Client: The target is phosphopantothenoylcysteine decarboxylase from Rhabditida: MDTSPSETNNSPPEKRGKVEMESDNEDKDDTALNQQPLRAEINLEIVASDANGGARPSNSVPLLSIPFQQRPAFDSGHRITRLGGKYHIILAVTGSVAAIKLNELIQELKRQSPPNKLVVKVVTTQSALNFFDPKEMGDVTVYEDRDEWNMWKKRGDPVLHIELRKWADSLVIAPLDANTLAKIANGFSDNLVTSLIRAWDQKKLLYFAPAMNTAMWENPLTYQHLKTLKELLLYREIPPIEKELMCGDKGYGAMASPQMIASILASDIKNKFAVLCKYLTKPYN

The starting minibinder is: GRPEQLTPDSRVTLEQLREAKENGYIDEDGEPYNDHIPDEIIEAFLEERGLGPDDPISWNDLLDWLADHPPEDDRDRDRRDRDRRDRRDRDRR

Here is the predicted structure of the unmutated complex.
Amino acid sequence: MDTSPSETNNSPPEKRGKVEMESDNEDKDDTALNQQPLRAEINLEIVASDANGGARPSNSVPLLSIPFQQRPAFDSGHRITRLGGKYHIILAVTGSVAAIKLNELIQELKRQSPPNKLVVKVVTTQSALNFFDPKEMGDVTVYEDRDEWNMWKKRGDPVLHIELRKWADSLVIAPLDANTLAKIANGFSDNLVTSLIRAWDQKKLLYFAPAMNTAMWENPLTYQHLKTLKELLLYREIPPIEKELMCGDKGYGAMASPQMIASILASDIKNKFAVLCKYLTKPYN
Amino acid sequence: GRPEQLTPDSRVTLEQLREAKENGYIDEDGEPYNDHIPDEIIEAFLEERGLGPDDPISWNDLLDWLADHPPEDDRDRDRRDRDRRDRRDRDRR
Repeated sequence: MDTSPSETNNSPPEKRGKVEMESDNEDKDDTALNQQPLRAEINLEIVASDANGGARPSNSVPLLSIPFQQRPAFDSGHRITRLGGKYHIILAVTGSVAAIKLNELIQELKRQSPPNKLVVKVVTTQSALNFFDPKEMGDVTVYEDRDEWNMWKKRGDPVLHIELRKWADSLVIAPLDANTLAKIANGFSDNLVTSLIRAWDQKKLLYFAPAMNTAMWENPLTYQHLKTLKELLLYREIPPIEKELMCGDKGYGAMASPQMIASILASDIKNKFAVLCKYLTKPYN
Repeated sequence: GRPEQLTPDSRVTLEQLREAKENGYIDEDGEPYNDHIPDEIIEAFLEERGLGPDDPISWNDLLDWLADHPPEDDRDRDRRDRDRRDRRDRDRR
């Protein structure tokens, strides 16, 4: 019988004694957002100030601290429709400082894909919203937990994570933080991202790009959770990269570059359109 | 006249697709295209969707389906012909 509700509430306890890595932008916690500065200023300050080394509150009140109006949550009339002749990617974004690279990743995906053949939708955790503003994503729709809660009110209403599962050709989790990695490895479905992944179609590709500070990366549980994703669930890792630390040593845990992530997915996109080109006269590549 | 554009909202019949080259269709980018979709492939799509030959079909849906159904090459045809012959031989026993 599980009596540890805090572990299911997005804030895992620290798993072992710490040797903290300072000044690594990927290591920062967002605890300053209660005071309502602009989101961009909060995110830059968090990145620049180095993490306090503590466990991050999963629902840090940064969005409640920012004095701006968000879009209304989607309701049961919202429809998620595929566009023929396009490749449909869901980009799941979790709570890592690497999430500041979200727009760069989307632009690299578009740049490396055949022109006008990519459609991207974003699904975000609450904690990832500390690092980007959904209103700045242009034509890219960003789905949040509140959308699923608002879209289903009665029998027959759409279930958002099921509609997203049907819509996508592939799923990319970038960044994948330690908390969400642990949730996926243990089969949790307590938010929109984890529910989508829990219901993911095994015939479709799922990539994940881990991003966490080196101390979390080196934790033995990280190895076990990665093994579960790769060997049990057969998901494809885009491995983290090495980054120079303040002390001059090197440590792993930084997310793979947007260019690398995009190049891997662009190969899948081009392969799909090679099939379509055999039916049509115009080149897609 | 303007060329007809095939968009996600386009509805076409089997007859229109058979005449696609003559209709001079263009894509969302305004680039002309022709298709090499054999009638048997379109008919398989219609059967899988439960549609009749006169029912309009979604261009969007057809493109999605085609991307997962590569055209048969010569090696696949030869294999199918061997399999059909082998079944016929077994039935004569």

Consultant: All structures and effects discussed here are a model's predictions, plausible but unconfirmed by measurement.

Client: What does the binder loop swap P8R do?

Consultant: It is predicted to improve binding greatly and becomes the reference. Arginine keeps proline's contact with target L83, despite nearing the target's positive K86. Binder D68 gains a salt bridge to target K272, while binder Y33 and N34 lose contacts with target L280 and T281. These mixed changes don't clearly explain the gain.

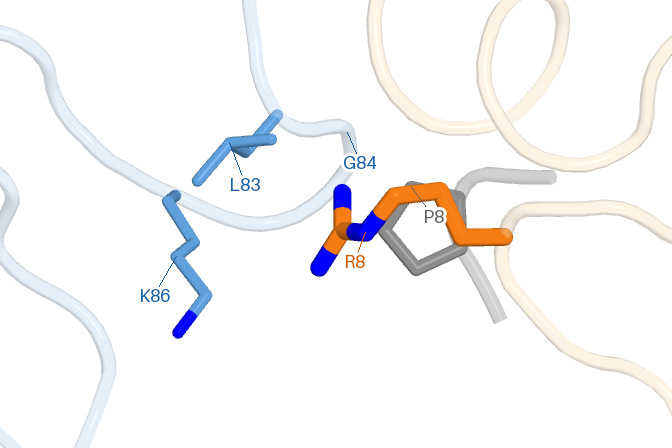
P8R beside target L83, G84 and K86, with the old side chain gray, the new orange and target residues blue. Only one of the repeated predictions is pictured each time, with dashes for its possible hydrogen bonds; the text goes by what most predictions agree on, which may be fewer bonds.

Client: And H69N, in the loop after helix 3?

Consultant: Predicted binding is severely impaired. Histidine makes a backbone hydrogen bond with target Y279, but the mutant has no reliable placement, so the cause is uncertain.

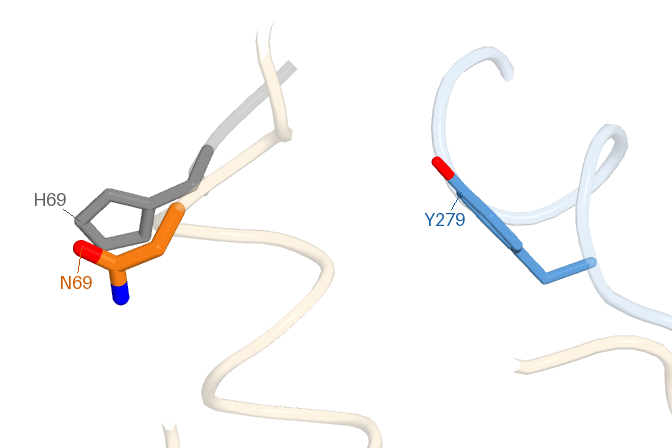
H69N beside target Y279.

Client: What about N60G, in helix 3?

Consultant: This is predicted to impair binding sharply. Asparagine hydrogen-bonds to the backbone of target R82 and G84. Glycine has no side chain to do that, a plausible cause, although the mutant's position on the target is unclear.

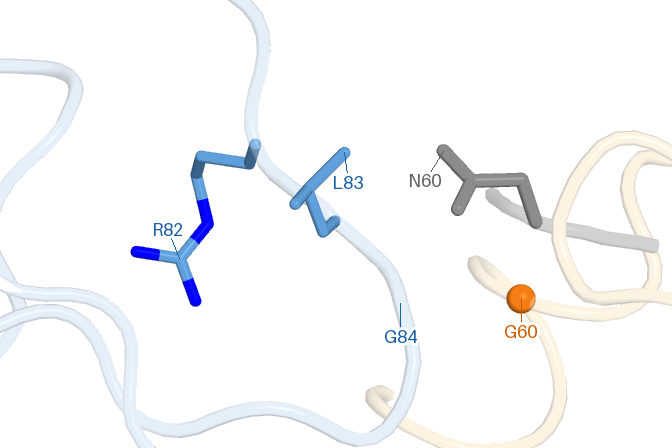
N60G laid onto the earlier pose, near target R82, L83 and G84.

Client: How does the loop swap P71S fare?

Consultant: Modelled binding suffers badly. Proline rests against target K278 and Y279, and with serine no dependable complex emerges. The ring may supply both nonpolar surface and loop stiffness.

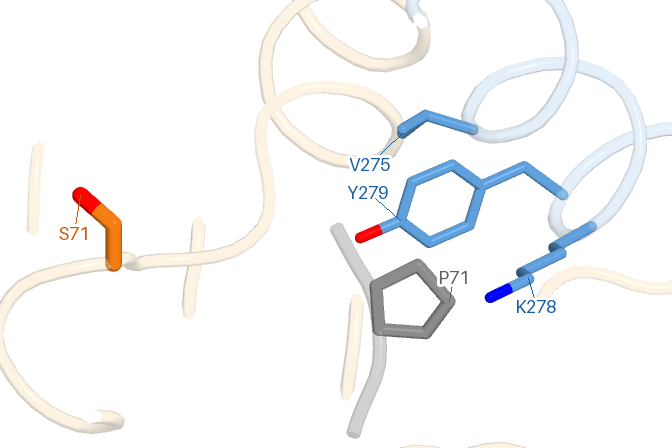
P71S laid onto the earlier pose, near target V275, K278 and Y279.

Client: And Y33F, in strand 2?

Consultant: It is expected to impair binding heavily. Tyrosine only grazes target L280 in this reference, and the mutant cannot be placed with confidence. The contacts don't reveal why losing the hydroxyl matters.

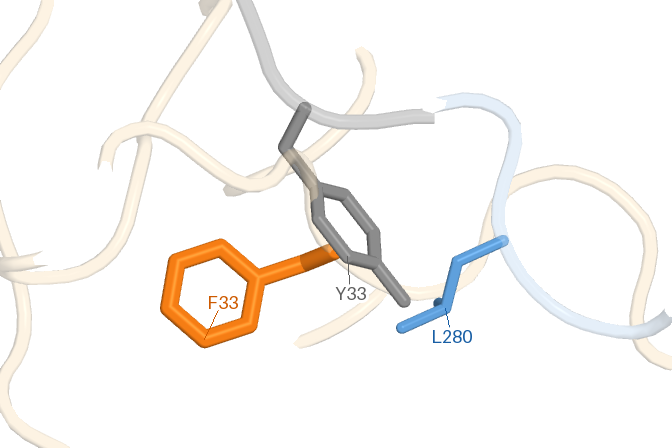
Y33F laid onto the earlier pose, near target L280.

Client: What happens with D35M, in the following loop?

Consultant: Predicted binding improves greatly, and the reference now carries P8R and D35M. Aspartate only brushes target Y279 and L280, whereas methionine settles against L280. Replacing a charge with a nonpolar chain probably suits this hydrophobic patch. Binder Y25 also gains contact with target L280, binder P32 meets target P283, and binder E31 forms a salt bridge with target K282.

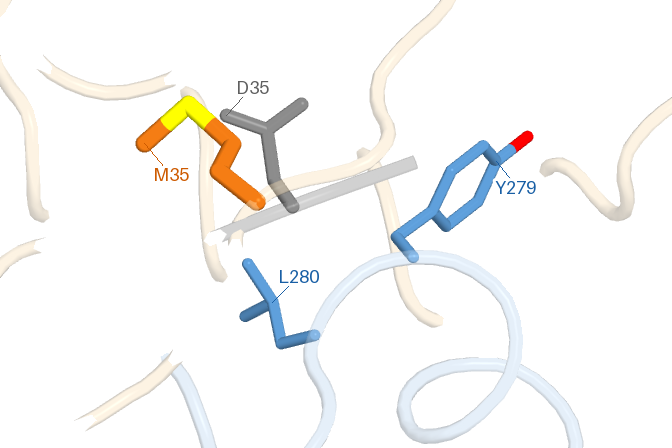
D35M beside target Y279 and L280.

Client: What does L63A do in helix 3?

Consultant: The swap is predicted to impair binding severely. Leucine spans target G84, G85 and L276, while alanine reaches only G84. It seems too short to fill that space, and a new contact between binder W59 and target L280 doesn't compensate.

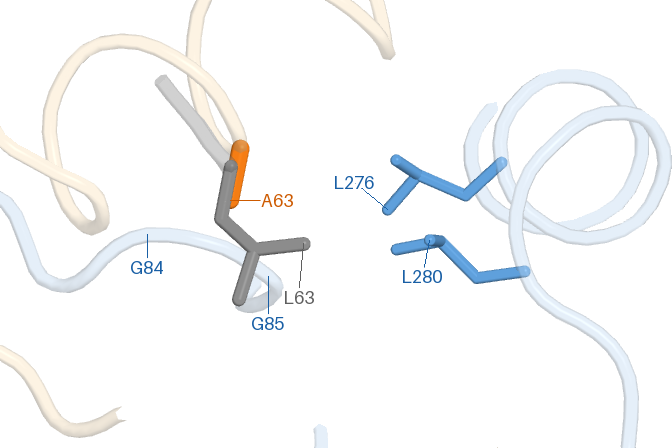
L63A near target G84, G85, L276 and L280.

Client: What about N60G on this reference?

Consultant: Again, predicted binding is strongly impaired. Asparagine's hydrogen bonds to the backbone of target R82 and G84 disappear, along with its packing against target L83, and glycine makes no lasting contact. Binder L63 also loses target G85, suggesting that asparagine holds the helix against this target loop.

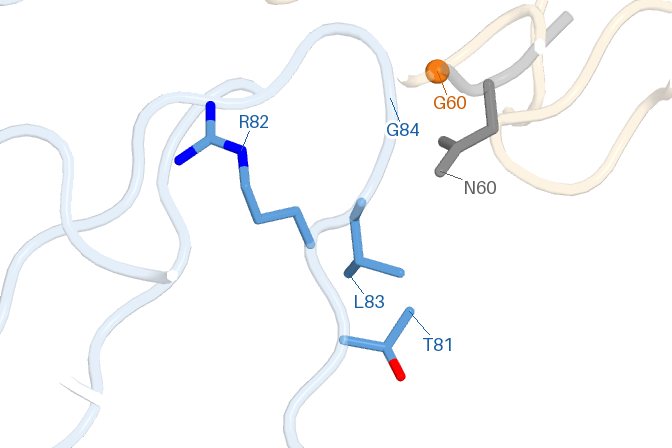
N60G near target T81, R82, L83 and G84.

Client: And the loop swap D9L?

Consultant: It is predicted to impair binding substantially. Neither residue touches the target consistently, so the contacts offer no explanation.

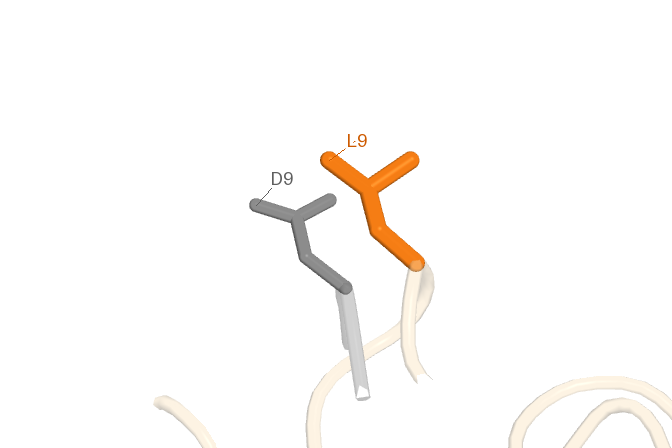
D9L, with no target residue close enough to draw.

Client: How about Y33I?

Consultant: Predicted binding is essentially unchanged, so the reference stays. Tyrosine now lies against target L280, T281 and K282. Isoleucine keeps only L280, and binder E31 loses its salt bridge to target K282. Those extra contacts appear dispensable here. Y33F comes from an earlier reference, so the two swaps aren't directly comparable.

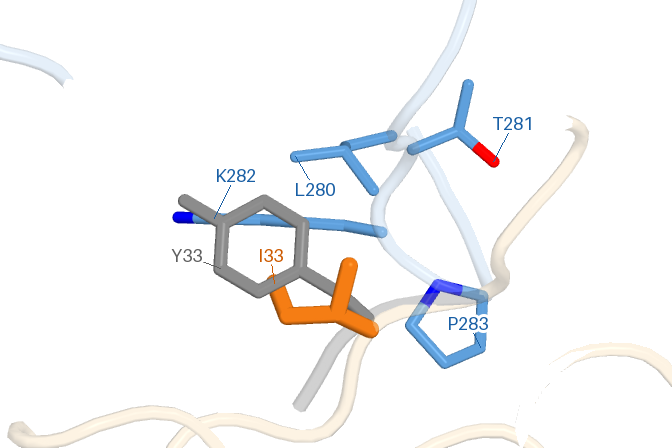
Y33I near target L280, T281, K282 and P283.

Client: What comes of L63F?

Consultant: A large impairment of binding is predicted. Phenylalanine trades leucine's contacts with target G84, G85 and L276 for target L280. Binder N60 also loses its hydrogen bond to target R82 and its contact with target L83. The rigid ring probably fits poorly where leucine sits.

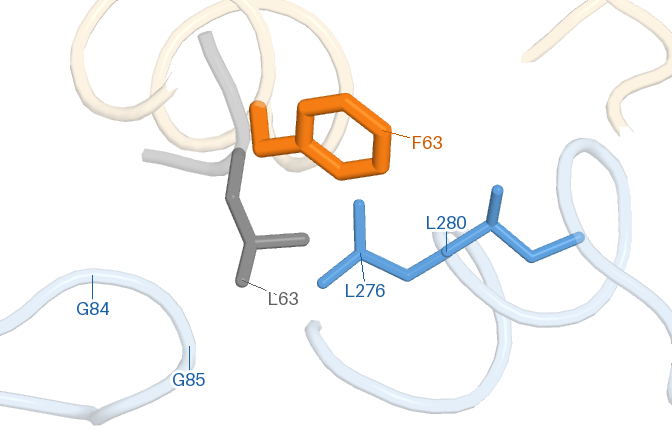
L63F near target G84, G85, L276 and L280.

Client: And A67R, a helical turn along?

Consultant: This mutant is expected to bind far less well. Alanine touches target K272. Arginine keeps that contact and adds, on the target, packing with L276, a hydrogen bond to the K86 backbone and a salt bridge with D169. Binder L66 also gains target L276. However, arginine approaches the target's positive R82, while binder N60 and L63 lose target L83 and G85, respectively. Repulsion and disturbed packing may outweigh the additions.

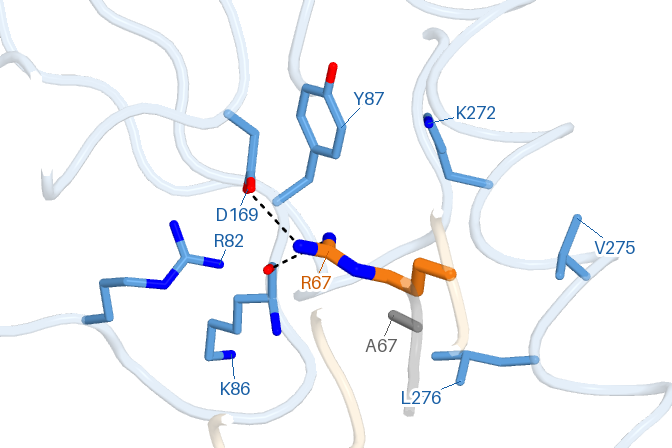
A67R near target R82, K86, D169, K272 and L276.

Client: What about P70I, in the loop beyond?

Consultant: It is predicted to impair binding, though less drastically. Proline contacts target V275, and isoleucine extends to target L276 and Y279 as well. Yet binder I37 and L66 lose target Y279, and binder A67 loses target K272, so isoleucine may gain its contacts by displacing others.

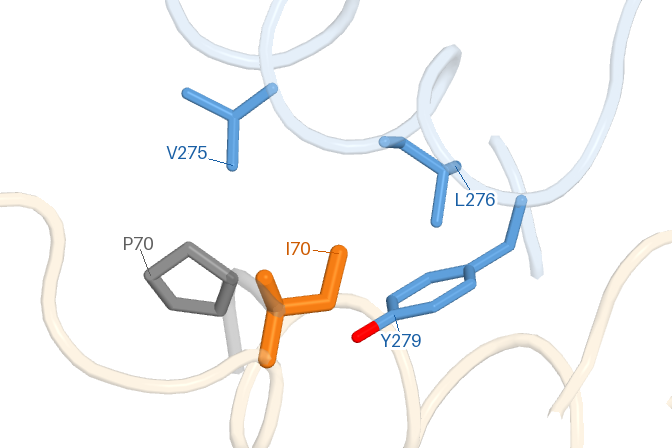
P70I beside target V275, L276 and Y279.

Client: How does M35L compare?

Consultant: Modelled binding holds about level, and methionine stays in the reference. Where methionine packs against target L280, leucine only skims target Y279 and L280, and binder Y33 loses target T281. Since aspartate also makes little contact, nonpolar character may matter more here than methionine's particular fit.

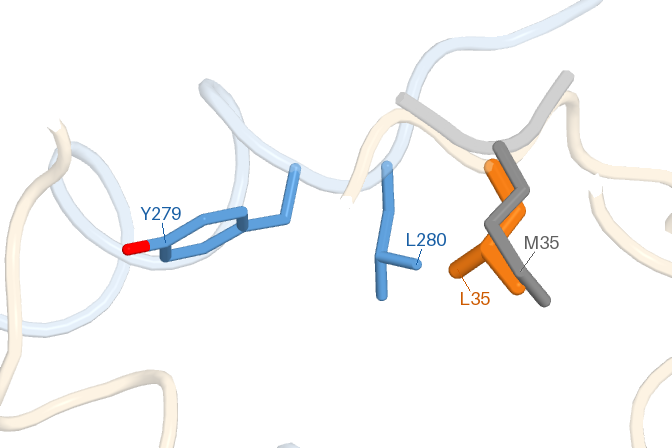
M35L beside target Y279 and L280.

Client: And L63Q?

Consultant: This is predicted to impair binding greatly. Like alanine, glutamine keeps target G84 but loses G85 and L276, while binder W59 picks up target L280. Its polar tip is probably a poor substitute for leucine's branched hydrocarbon.

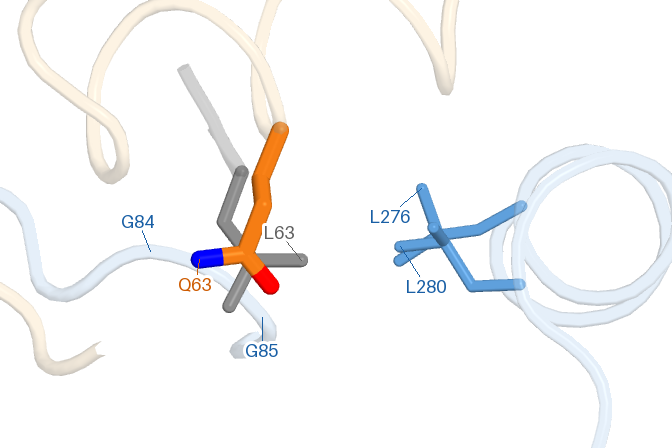
L63Q near target G84, G85, L276 and L280.

Client: What does E31W do in strand 2?

Consultant: Predicted binding is badly impaired. The salt bridge to target K282 gives way to packing against target K117, F273, L276 and L280, and the binder shifts. Binder P32 moves from target P283 to L280 and binder M35 gains target Y279, but binder Y25 and Y33 both lose target L280. The large ring may pull the binder into a poorer arrangement, since Y33I loses the same salt bridge without evident cost.

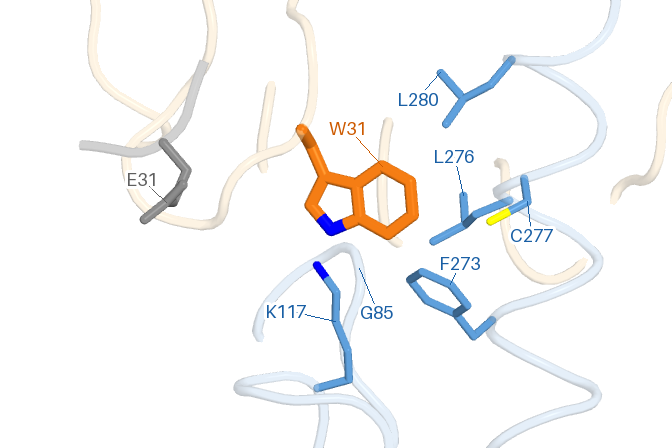
E31W, with the old binder laid onto the new pose, near target K117, F273, L276 and L280.

Client: Which design comes out best overall?

Consultant: The one carrying P8R and D35M, which is predicted to bind far better than the start: GRPEQLTRDSRVTLEQLREAKENGYIDEDGEPYNMHIPDEIIEAFLEERGLGPDDPISWNDLLDWLADHPPEDDRDRDRRDRDRRDRRDRDRR

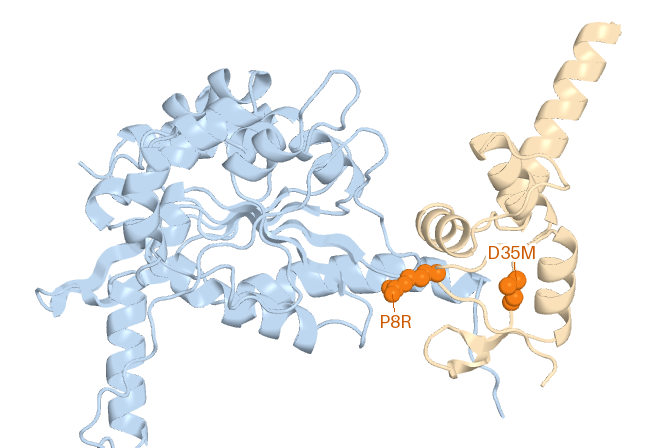
The final complex, with the target pale blue, the binder pale orange and the P8R and D35M side chains as orange spheres.

Client: So what does this target want from a binder?

Consultant: The predictions favor a hold on two target regions. At the target's R82 to G85 loop, they favor binder N60 for hydrogen bonding to backbone, and binder L63 for bridging to target L276, where small, aromatic and polar replacements all fare poorly. Arginine is preferred to proline at binder position 8. Binder D64 pairs with target R82, though no swap tests it.

Along target V275 to P283, they favor a nonpolar side chain at binder position 35, compact binder A67, and the binder's H69, P70 and P71 loop, with binder N34 and H36 supplying backbone hydrogen bonds. Binder position 33 accepts tyrosine or isoleucine in the final design.

They disfavor leucine at binder position 9, for unclear reasons, and bulkier side chains at binder positions 31, 67 and 70, which add contacts of their own while their neighbors lose some.